Changes to a minibinder against tRNA pseudouridine synthase B

The starting design is a 70-residue minibinder that meets its target through a small β-sheet, the adjoining loops and a C-terminal helix. The target is tRNA pseudouridine synthase B from the Parcubacteria group, possibly just one domain of it. All structures and effects on binding described here come from prediction, and none has been measured.

Target sequence: MDNISQAGFLLIDKAQGWTSFDVIAKLRNITNIKKIGHAGTLDPIATGLLIVAIGREATKQIDQYMKMDKEYLVKGKFGETSASYDTEEKVVKNKVEPINEKEFQKTITKYLGETDQTPPMFSAKKIDGKRLYELARQGKEVERQSVKIKITKLELLSFDYPWFELKVSCSSGTYVRSLTHDLGQDLQQGAVMYELRRTKIGDYNIEQAHRIEEITKANWQKKIAPSRLLLRNGAT

Starting binder sequence: MIVKVSQNPDPRALILEDEDEGKYFAYINDPDGSTLLELTKEEFEESKKLTAEEIRKKYRKRRVFGEDEE

This is the structural model for those sequences.
Amino acid sequence: MDNISQAGFLLIDKAQGWTSFDVIAKLRNITNIKKIGHAGTLDPIATGLLIVAIGREATKQIDQYMKMDKEYLVKGKFGETSASYDTEEKVVKNKVEPINEKEFQKTITKYLGETDQTPPMFSAKKIDGKRLYELARQGKEVERQSVKIKITKLELLSFDYPWFELKVSCSSGTYVRSLTHDLGQDLQQGAVMYELRRTKIGDYNIEQAHRIEEITKANWQKKIAPSRLLLRNGAT
Amino acid sequence: MIVKVSQNPDPRALILEDEDEGKYFAYINDPDGSTLLELTKEEFEESKKLTAEEIRKKYRKRRVFGEDEE
Repeated sequence: MDNISQAGFLLIDKAQGWTSFDVIAKLRNITNIKKIGHAGTLDPIATGLLIVAIGREATKQIDQYMKMDKEYLVKGKFGETSASYDTEEKVVKNKVEPINEKEFQKTITKYLGETDQTPPMFSAKKIDGKRLYELARQGKEVERQSVKIKITKLELLSFDYPWFELKVSCSSGTYVRSLTHDLGQDLQQGAVMYELRRTKIGDYNIEQAHRIEEITKANWQKKIAPSRLLLRNGAT
Repeated sequence: MIVKVSQNPDPRALILEDEDEGKYFAYINDPDGSTLLELTKEEFEESKKLTAEEIRKKYRKRRVFGEDEE
């Protein structure tokens, strides 16, 4: 009997197509523990690091993870726009001339440091089977305040026009969809986020994570990753 | 269904009213995922003063499930 091994955190590499709640439901069945939560949603289009709190003591610490800095890998495409800034809504193609990598690199540097970002208004969510943006046609784009974010690293990993890949290190609350969109607008191209992978939350990274299919009734307790940082939140 | 969008001080939150049915929603568009909540009128009015995180926590049981899991 080991109370520590029965409570703690599982680091999951969420596959594309799964909701974060699909992961939670699976783990409830595997562990036979109902008190399970996650530290920051990943929608079905996104992949990567999902931190799952198992048991009462771990779930009390979820908010701390949600406030941690993040790292992402992003694949985007110039020459397109969409209402959600990603491929979950209809993509509209623009007629634009290609840009080169040098132009893109110059624009990227404008986003390093503290900047203002307006969250995307729409996503692919539905009410009664209809897309949110279709239902809100009477309400034109609502004026919304920007929020301050911080981008600490923004690295161009590959450029094969119209495709690009970025590594982004940023404060919590940063919308990589908005970053992708804004880069596209600054370059008079439009841009849509095609792939999003969360690779770090604070000091945890994806290399420590397990695929959900690796977690079984026989092994889940051995894969618990208790963290001194999370257990010692109030000790500093 | 026609949905009126009300402004919320937290730009991650959209506060929605269905004019035809008298239904109320909060929509939280977080960086990596989103949440839709169906609220009572009282909860809708209260949510106009709350952050996105407070709305999500306080009204967790109001989630609309199954819309995107087909």

The turn between the binder's third and fourth strands lies against target loops. Binder N29 hydrogen-bonds to target P120, Y175 and R177, while binder D32 bonds to target D43 and Y72 and forms a salt bridge with R198. Binder F25 and L36 rest on target I127, and the second helix reaches target F21 and D63. Each mutant is made from the running best, initially this design, and compared with it.

Given P9K, the model would expect binding that is essentially unaltered. Proline and lysine alike only graze target Q145 from this binder loop, so the added charge finds no partner. The starting design is retained.

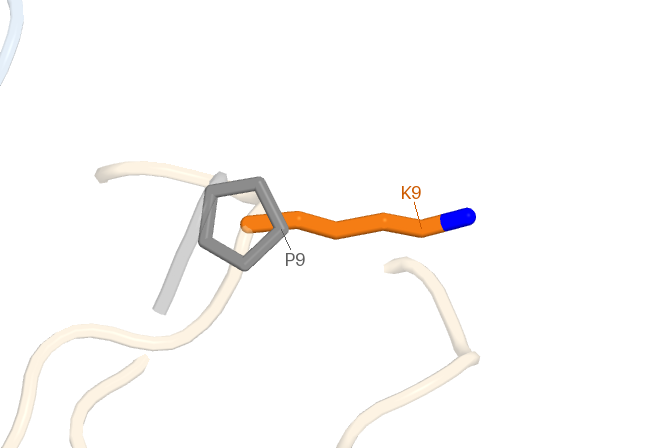
P9K, with the old side chain gray and the new one orange; target residues, blue in the close-ups, are too distant to be drawn here. Each close-up shows one of several predicted models, with close polar atoms joined by dashes; the discussion ignores those that don't recur across predictions.

The V3F/N29W/D32V/L36W mutant is predicted to be much the weaker binder and is set aside. It cannot be placed reliably on the target, so its contacts are unknown. Valine cannot make the side-chain bonds of binder D32 to target Y72 and R198, and tryptophan may be too large for position 29. Either could matter, as could the added bulk at positions 3 and 36.

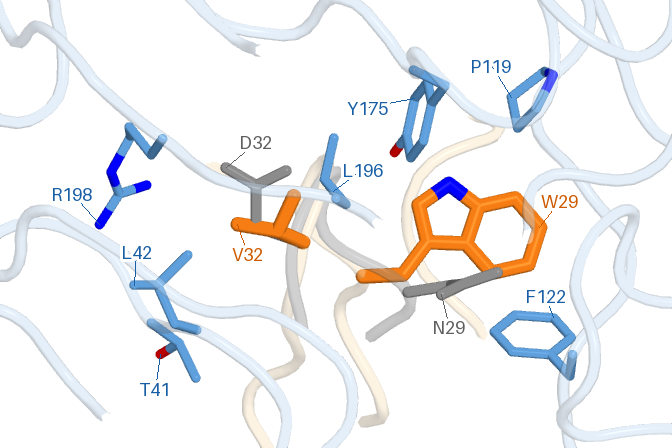
D32V and N29W, with target T41, L42, F122, Y175 and R198 among the residues drawn.

The modelled interaction made by I2T/P11E/D32N/R56L loses strength against the running best, and its position is again uncertain. Binder I2 and R56 were marginal at the interface, whereas P11 lay against target Q145 and V147. Asparagine keeps the shape of binder D32 but lacks the charge that pairs with target R198, a plausible cause that is not isolated here. The mutant is dropped.

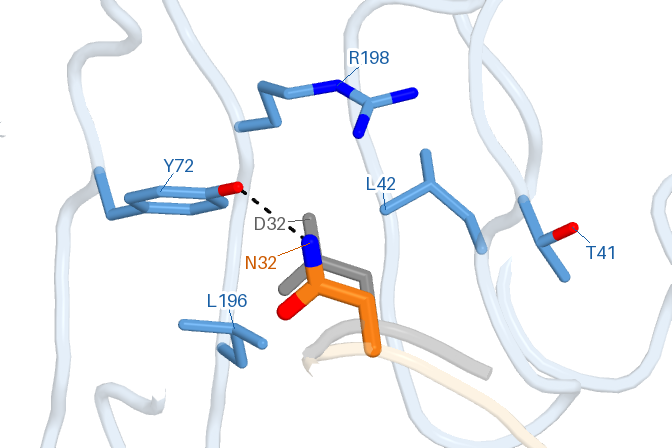
D32N, with target T41, L42, Y72, L196 and R198.

The complex with the binder bearing I2M/V5A/Y27L is likely no different in strength from that with the running best, which stays. In the third strand, leucine trades the tyrosine's hydrogen bond to the target S123 backbone and contact with K125 for packing against target F122 and Y133. Binder A5 leaves target V142, and M2 has no stable partner. The binder shifts, gaining contacts near its N-terminus but losing the bond from N29 to target R177, so gains and losses may cancel.

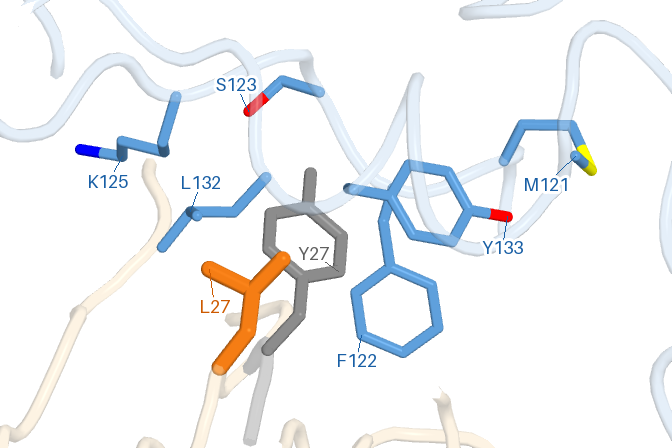
Y27L, with nearby target residues including F122, S123, K125 and Y133.

Given P9K/S34E/R60F/R63F, the model would expect improved binding, and this mutant becomes the running best. In the fourth strand, E34 keeps the backbone bond to target D43 and reaches the side chain and backbone of target S123, despite bringing its charge near D43. In the second helix, F60 lies against target I62 and D63, where arginine had no lasting contact. Binder F63 gives up the arginine's contact with target F21, and as the binder shifts, the backbones of F63 and V64 bond to target H38. The salt bridge from binder K57 to target D63 is lost. P9K was neutral alone, which points to the other changes without separating them.

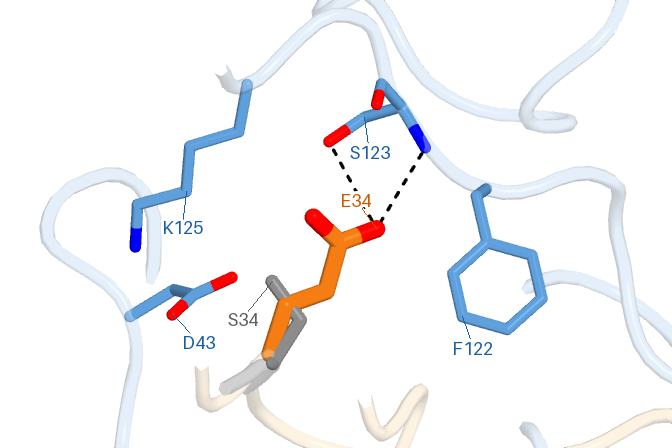
S34E, with target D43, F122, S123 and K125.

The D30E mutant is predicted to be the stronger binder and is carried forward. At the end of the third strand, aspartate offered a backbone bond to target R177. Glutamate instead lies against target T41 and hydrogen-bonds to its side chain and backbone. The extra methylene presumably brings the carboxylate within reach, outweighing the lost contacts of binder L16 with target L132 and binder Y27 with the target S123 backbone.

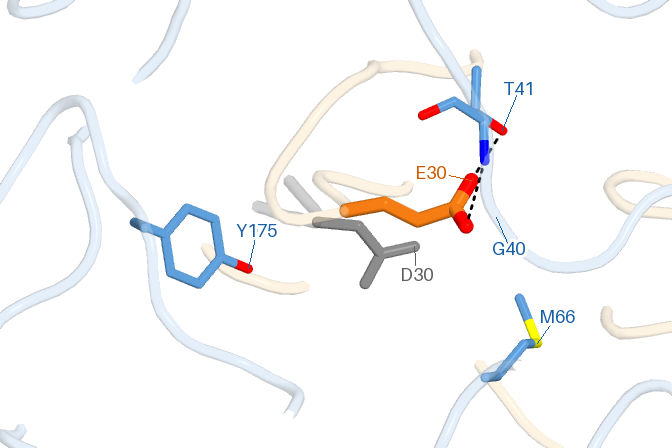
D30E, with target G40, T41, M66 and Y175.

The modelled interaction made by N8D keeps about the strength of the running best, and the change is not adopted. The loop asparagine had no stable partner, while aspartate forms a salt bridge with target R137. Binder M1, V5 and L16 gain contacts too, but E34 loses its bond to the target S123 backbone. A surface salt bridge competes with water and may add little by itself.

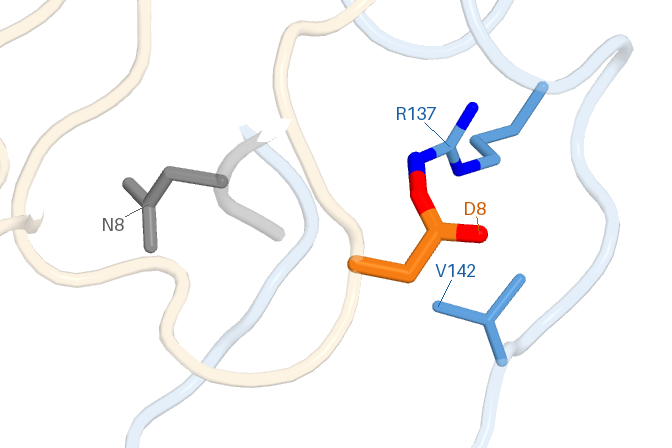
N8D, with target R137 and V142 and the old binder laid onto the new pose.

The complex with the binder bearing V3M/F25L/E30D/E34A is likely looser, so the running best stands. Shortening binder residue 30 removes its bonds to target T41, consistent with the earlier gain from lengthening it. Binder A34 keeps the backbone bond to target D43 but none to S123, L25 no longer reaches target I127, and M3 only brushes target R131. Several of these losses may contribute.

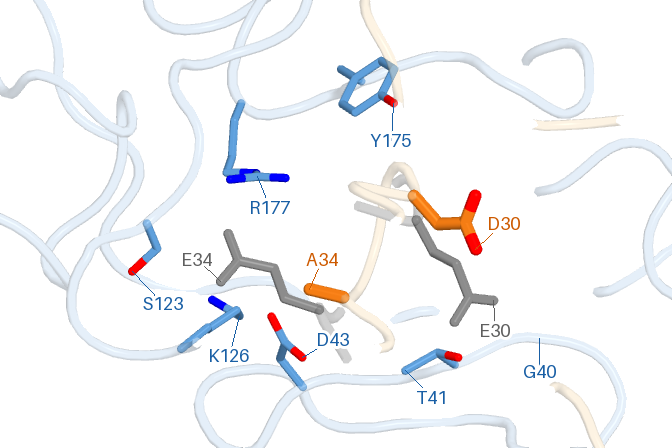
E34A and E30D, with target T41, D43, S123 and K126 among the residues drawn.

Given E21D/N29H/L36E, the model would expect sharply diminished binding, and the mutant is discarded. Binder residue 21 stays clear of the target. Histidine at 29 preserves the bonds to target P120, Y175 and R177 and adds packing, including against F122, so its contacts do not explain the drop. L36E replaces a nonpolar partner of target I127 with a charge that finds no partner, making it a reasonable suspect.

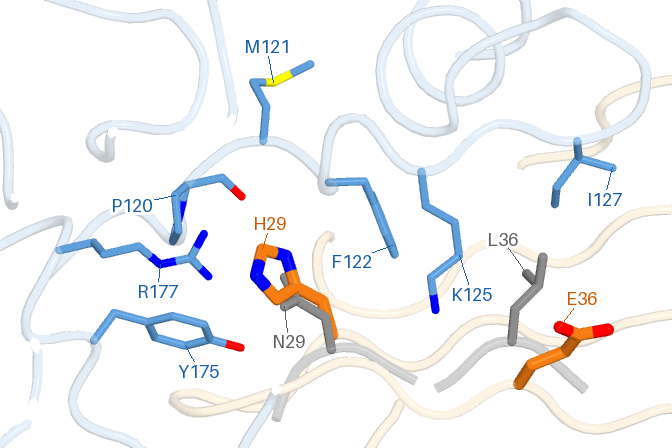
N29H and L36E, with target P120, F122, I127, Y175 and R177 among the residues drawn.

The D10L/F25G/D32F mutant is predicted to be a far weaker binder, with no dependable placement, and is not kept. Binder D10 was only at the edge of target Q145. Glycine removes the ring that met target I127 and may destabilize the third strand. Phenylalanine at 32 puts a large, uncharged ring where a carboxylate sat among target L42, Y72, L196 and R198, probably a poor match in both size and polarity.

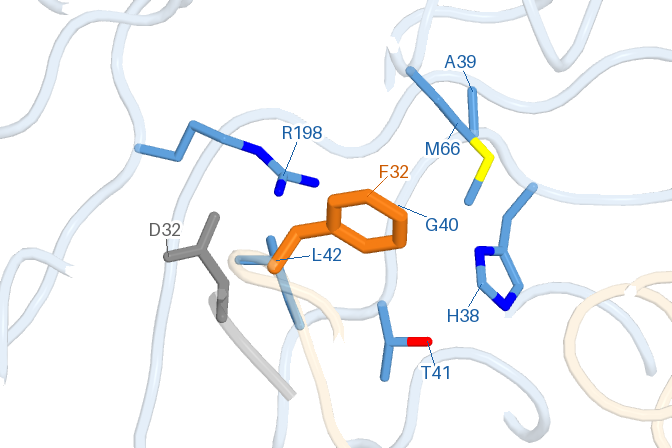
D32F laid onto the earlier design's pose, with target H38, T41, L42 and R198 among the residues drawn.

The modelled interaction made by K4R/D10N/N29I/F60Y loses much strength against the running best, which is retained. Binder positions 4 and 10 remain peripheral. Isoleucine at 29 contacts target F122 and keeps the backbone bond to Y175, but cannot bond to target P120 or R177. Tyrosine at 60 sits only loosely by the helix where phenylalanine lay against target I62 and M66, and binder F63 loses its bond to target H38. Both regions may share in the decline.

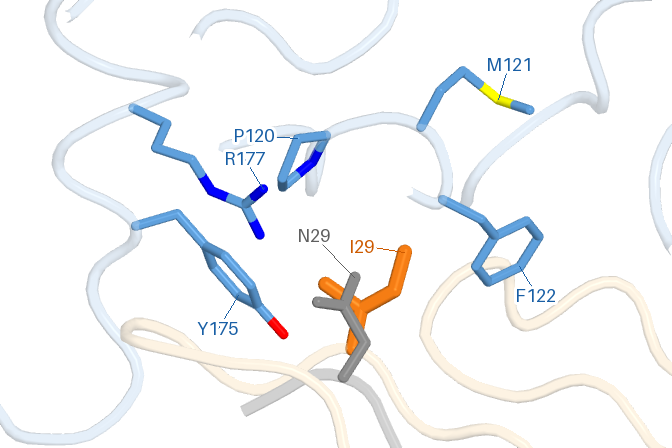
N29I, with target P120, M121, F122, Y175 and R177.

The complex with the binder bearing F65I is likely far looser, and the change is not kept. Near the end of the second helix, the phenylalanine spread across target K35, I36, G37, T59 and I62. The smaller, branched isoleucine settles against target F21, I24 and R28 instead, with a backbone bond to I36. Binder F63 and V64 lose their backbone bonds to target H38, suggesting that the cost comes from reseating this segment.

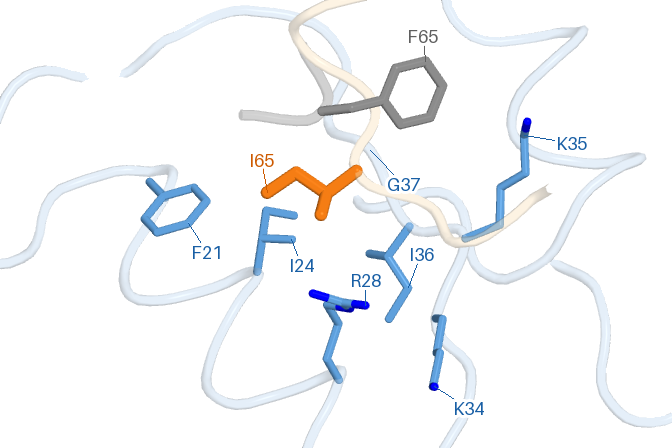
F65I, with target F21, I24, R28, K35 and I36 among the residues drawn.

Given G22N, the model would expect diminished binding, so the running best is unchanged. Neither residue engages the target, and binder Y27 even regains its bond to the target S123 backbone. The contacts do not explain the result, though glycine may allow a favorable backbone shape at the start of the third strand.

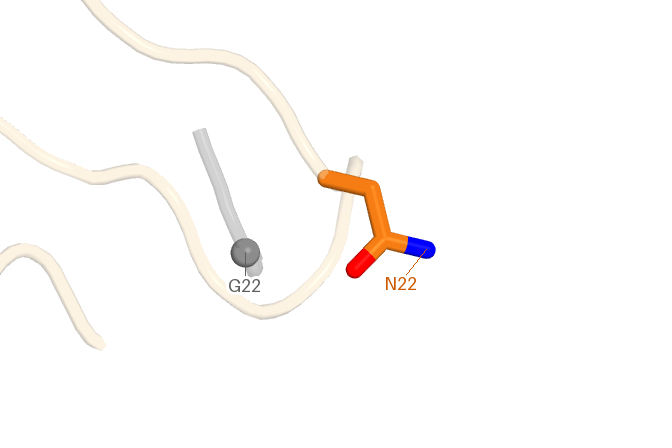
G22N, with no target residue near enough to be drawn.

The V3I/N8D/F65I mutant is predicted to be the stronger binder and becomes the running best. In the first strand, where valine only skimmed target L135, I3 bonds backbone to backbone with it and nestles against L135 and A136. Binder D8 pairs with target R137, which binder V5 also contacts. This time I65 rests on target T59 and keeps the backbone bond to R28, and the bonds to target H38 survive. N8D alone was neutral and F65I alone strongly unfavorable, so V3I may be important, but it is not tested alone and the gain belongs to the combination.

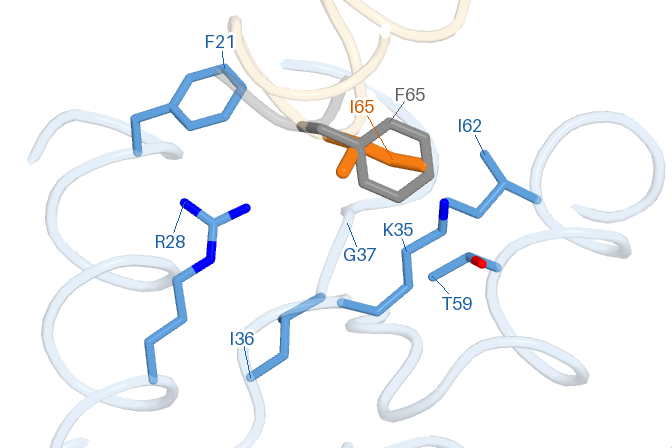
F65I, with target R28, K35, T59 and I62 among the residues drawn.

The modelled interaction made by V5A/D8E/L14K/E69Q is much weaker than that of the running best, and the mutant is dropped. Binder A5 and E8 both lose target R137, even though glutamate keeps the charge. Lysine at 14 abandons the leucine's nonpolar contact with target F122, and neutral Q69 cannot form the salt bridge to target K35. Backbone bonds to target L135 and H38 also disappear, so the loss appears widely distributed.

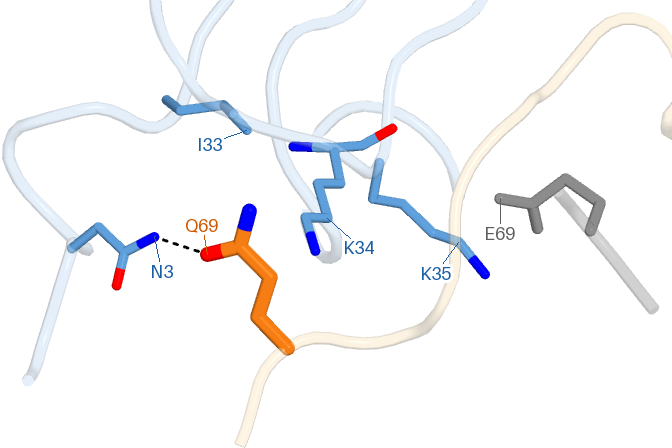
E69Q, with target N3, I33, K34 and K35 and the old binder laid onto the new pose.

The complex with the binder bearing G33F is likely far looser, and the running best stands. The glycine, directly after binder D32, lies just beside target T41 and D43. Phenylalanine gains contact with T41, but distant binder I3 loses its hold on target L135 and A136. A bulky residue here may distort the turn or lever the sheet out of position.

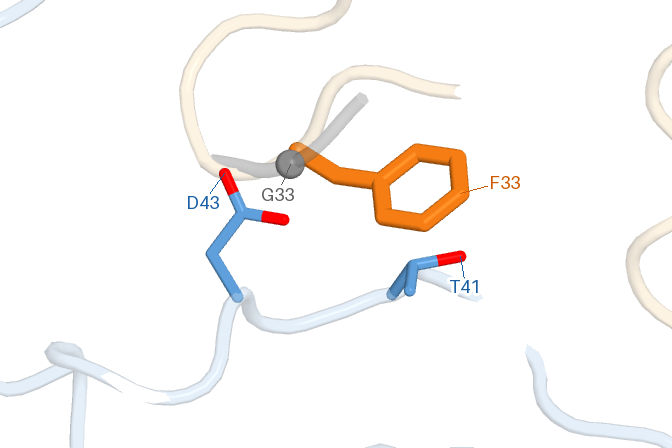
G33F, with target T41 and D43.

Given D8P/R56L/V64L/E69D, the model would expect greatly diminished binding, and these changes are discarded. Binder P8 cannot pair with target R137, and the shorter D69 scarcely reaches target K35. Leucine at 64 moves from target I62 and M66 toward F21 and R28, touching H38 without the valine's backbone bond. Position 56 contributes little either way. Binder I3 and K9 also lose backbone bonds to target L135 and Q145, so no single cause stands out.

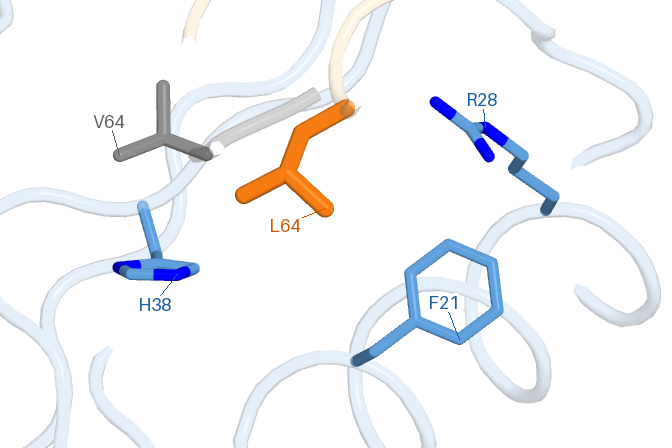
V64L, with target F21, R28 and H38 and the old binder laid onto the new pose.

The V64Q mutant is predicted to be the weaker binder and is not adopted. Glutamine keeps the backbone bond to target H38 and the contact with M66, and adds a further hydrogen bond to H38, but loses target I62. The polar gain apparently does not repay the loss of valine's compact, nonpolar fit.

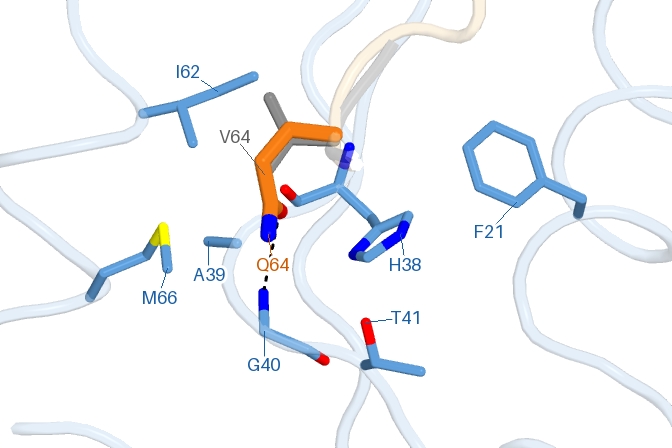
V64Q, with target H38, I62 and M66 among the residues drawn.

The best design overall carries V3I/N8D/P9K/D30E/S34E/R60F/R63F/F65I. It is predicted to bind far better than the starting design, with a confidently modelled interface.

Final binder sequence: MIIKVSQDKDPRALILEDEDEGKYFAYINEPDGETLLELTKEEFEESKKLTAEEIRKKYFKRFVIGEDEE

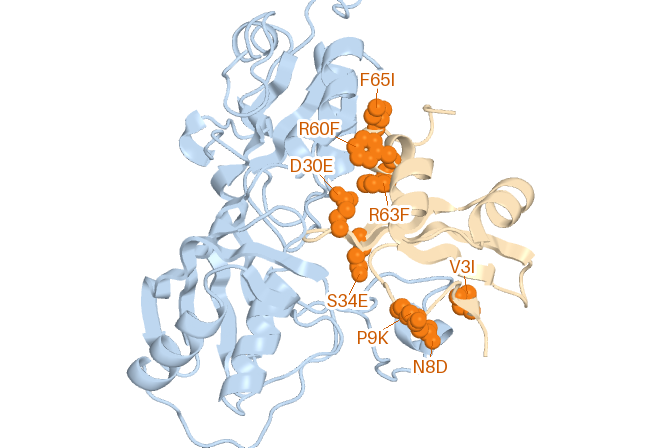
The final complex, with the target pale blue, the binder pale orange and side chains that differ from the start as orange spheres.

The predictions favor a polar center built on the binder's turn. Glutamate at 30, long enough to bond to target T41, is the one gain isolated by a single change. Around it they favor asparagine at 29 toward target P120, Y175 and R177, aspartate at 32 toward Y72 and R198, glycine at 33, and glutamate at 34 toward S123. Every mutant replacing binder N29 or D32 fares worse, though all carry other changes.

On one flank, the predictions favor nonpolar binder residues: I3 against target L135 and A136, L14 against F122, and F25 and L36 against I127. On the other, they favor binder F60 and a compact V64 against target I62 and M66, with the backbone at 63 and 64 bonded to target H38. Binder D8 and E69 supply peripheral salt bridges to target R137 and K35, although the first brings no predicted gain alone. The predictions argue against bulk at binder position 33, glutamine at 64, asparagine in place of G22, and isoleucine at 65 without the accompanying changes at 3 and 8.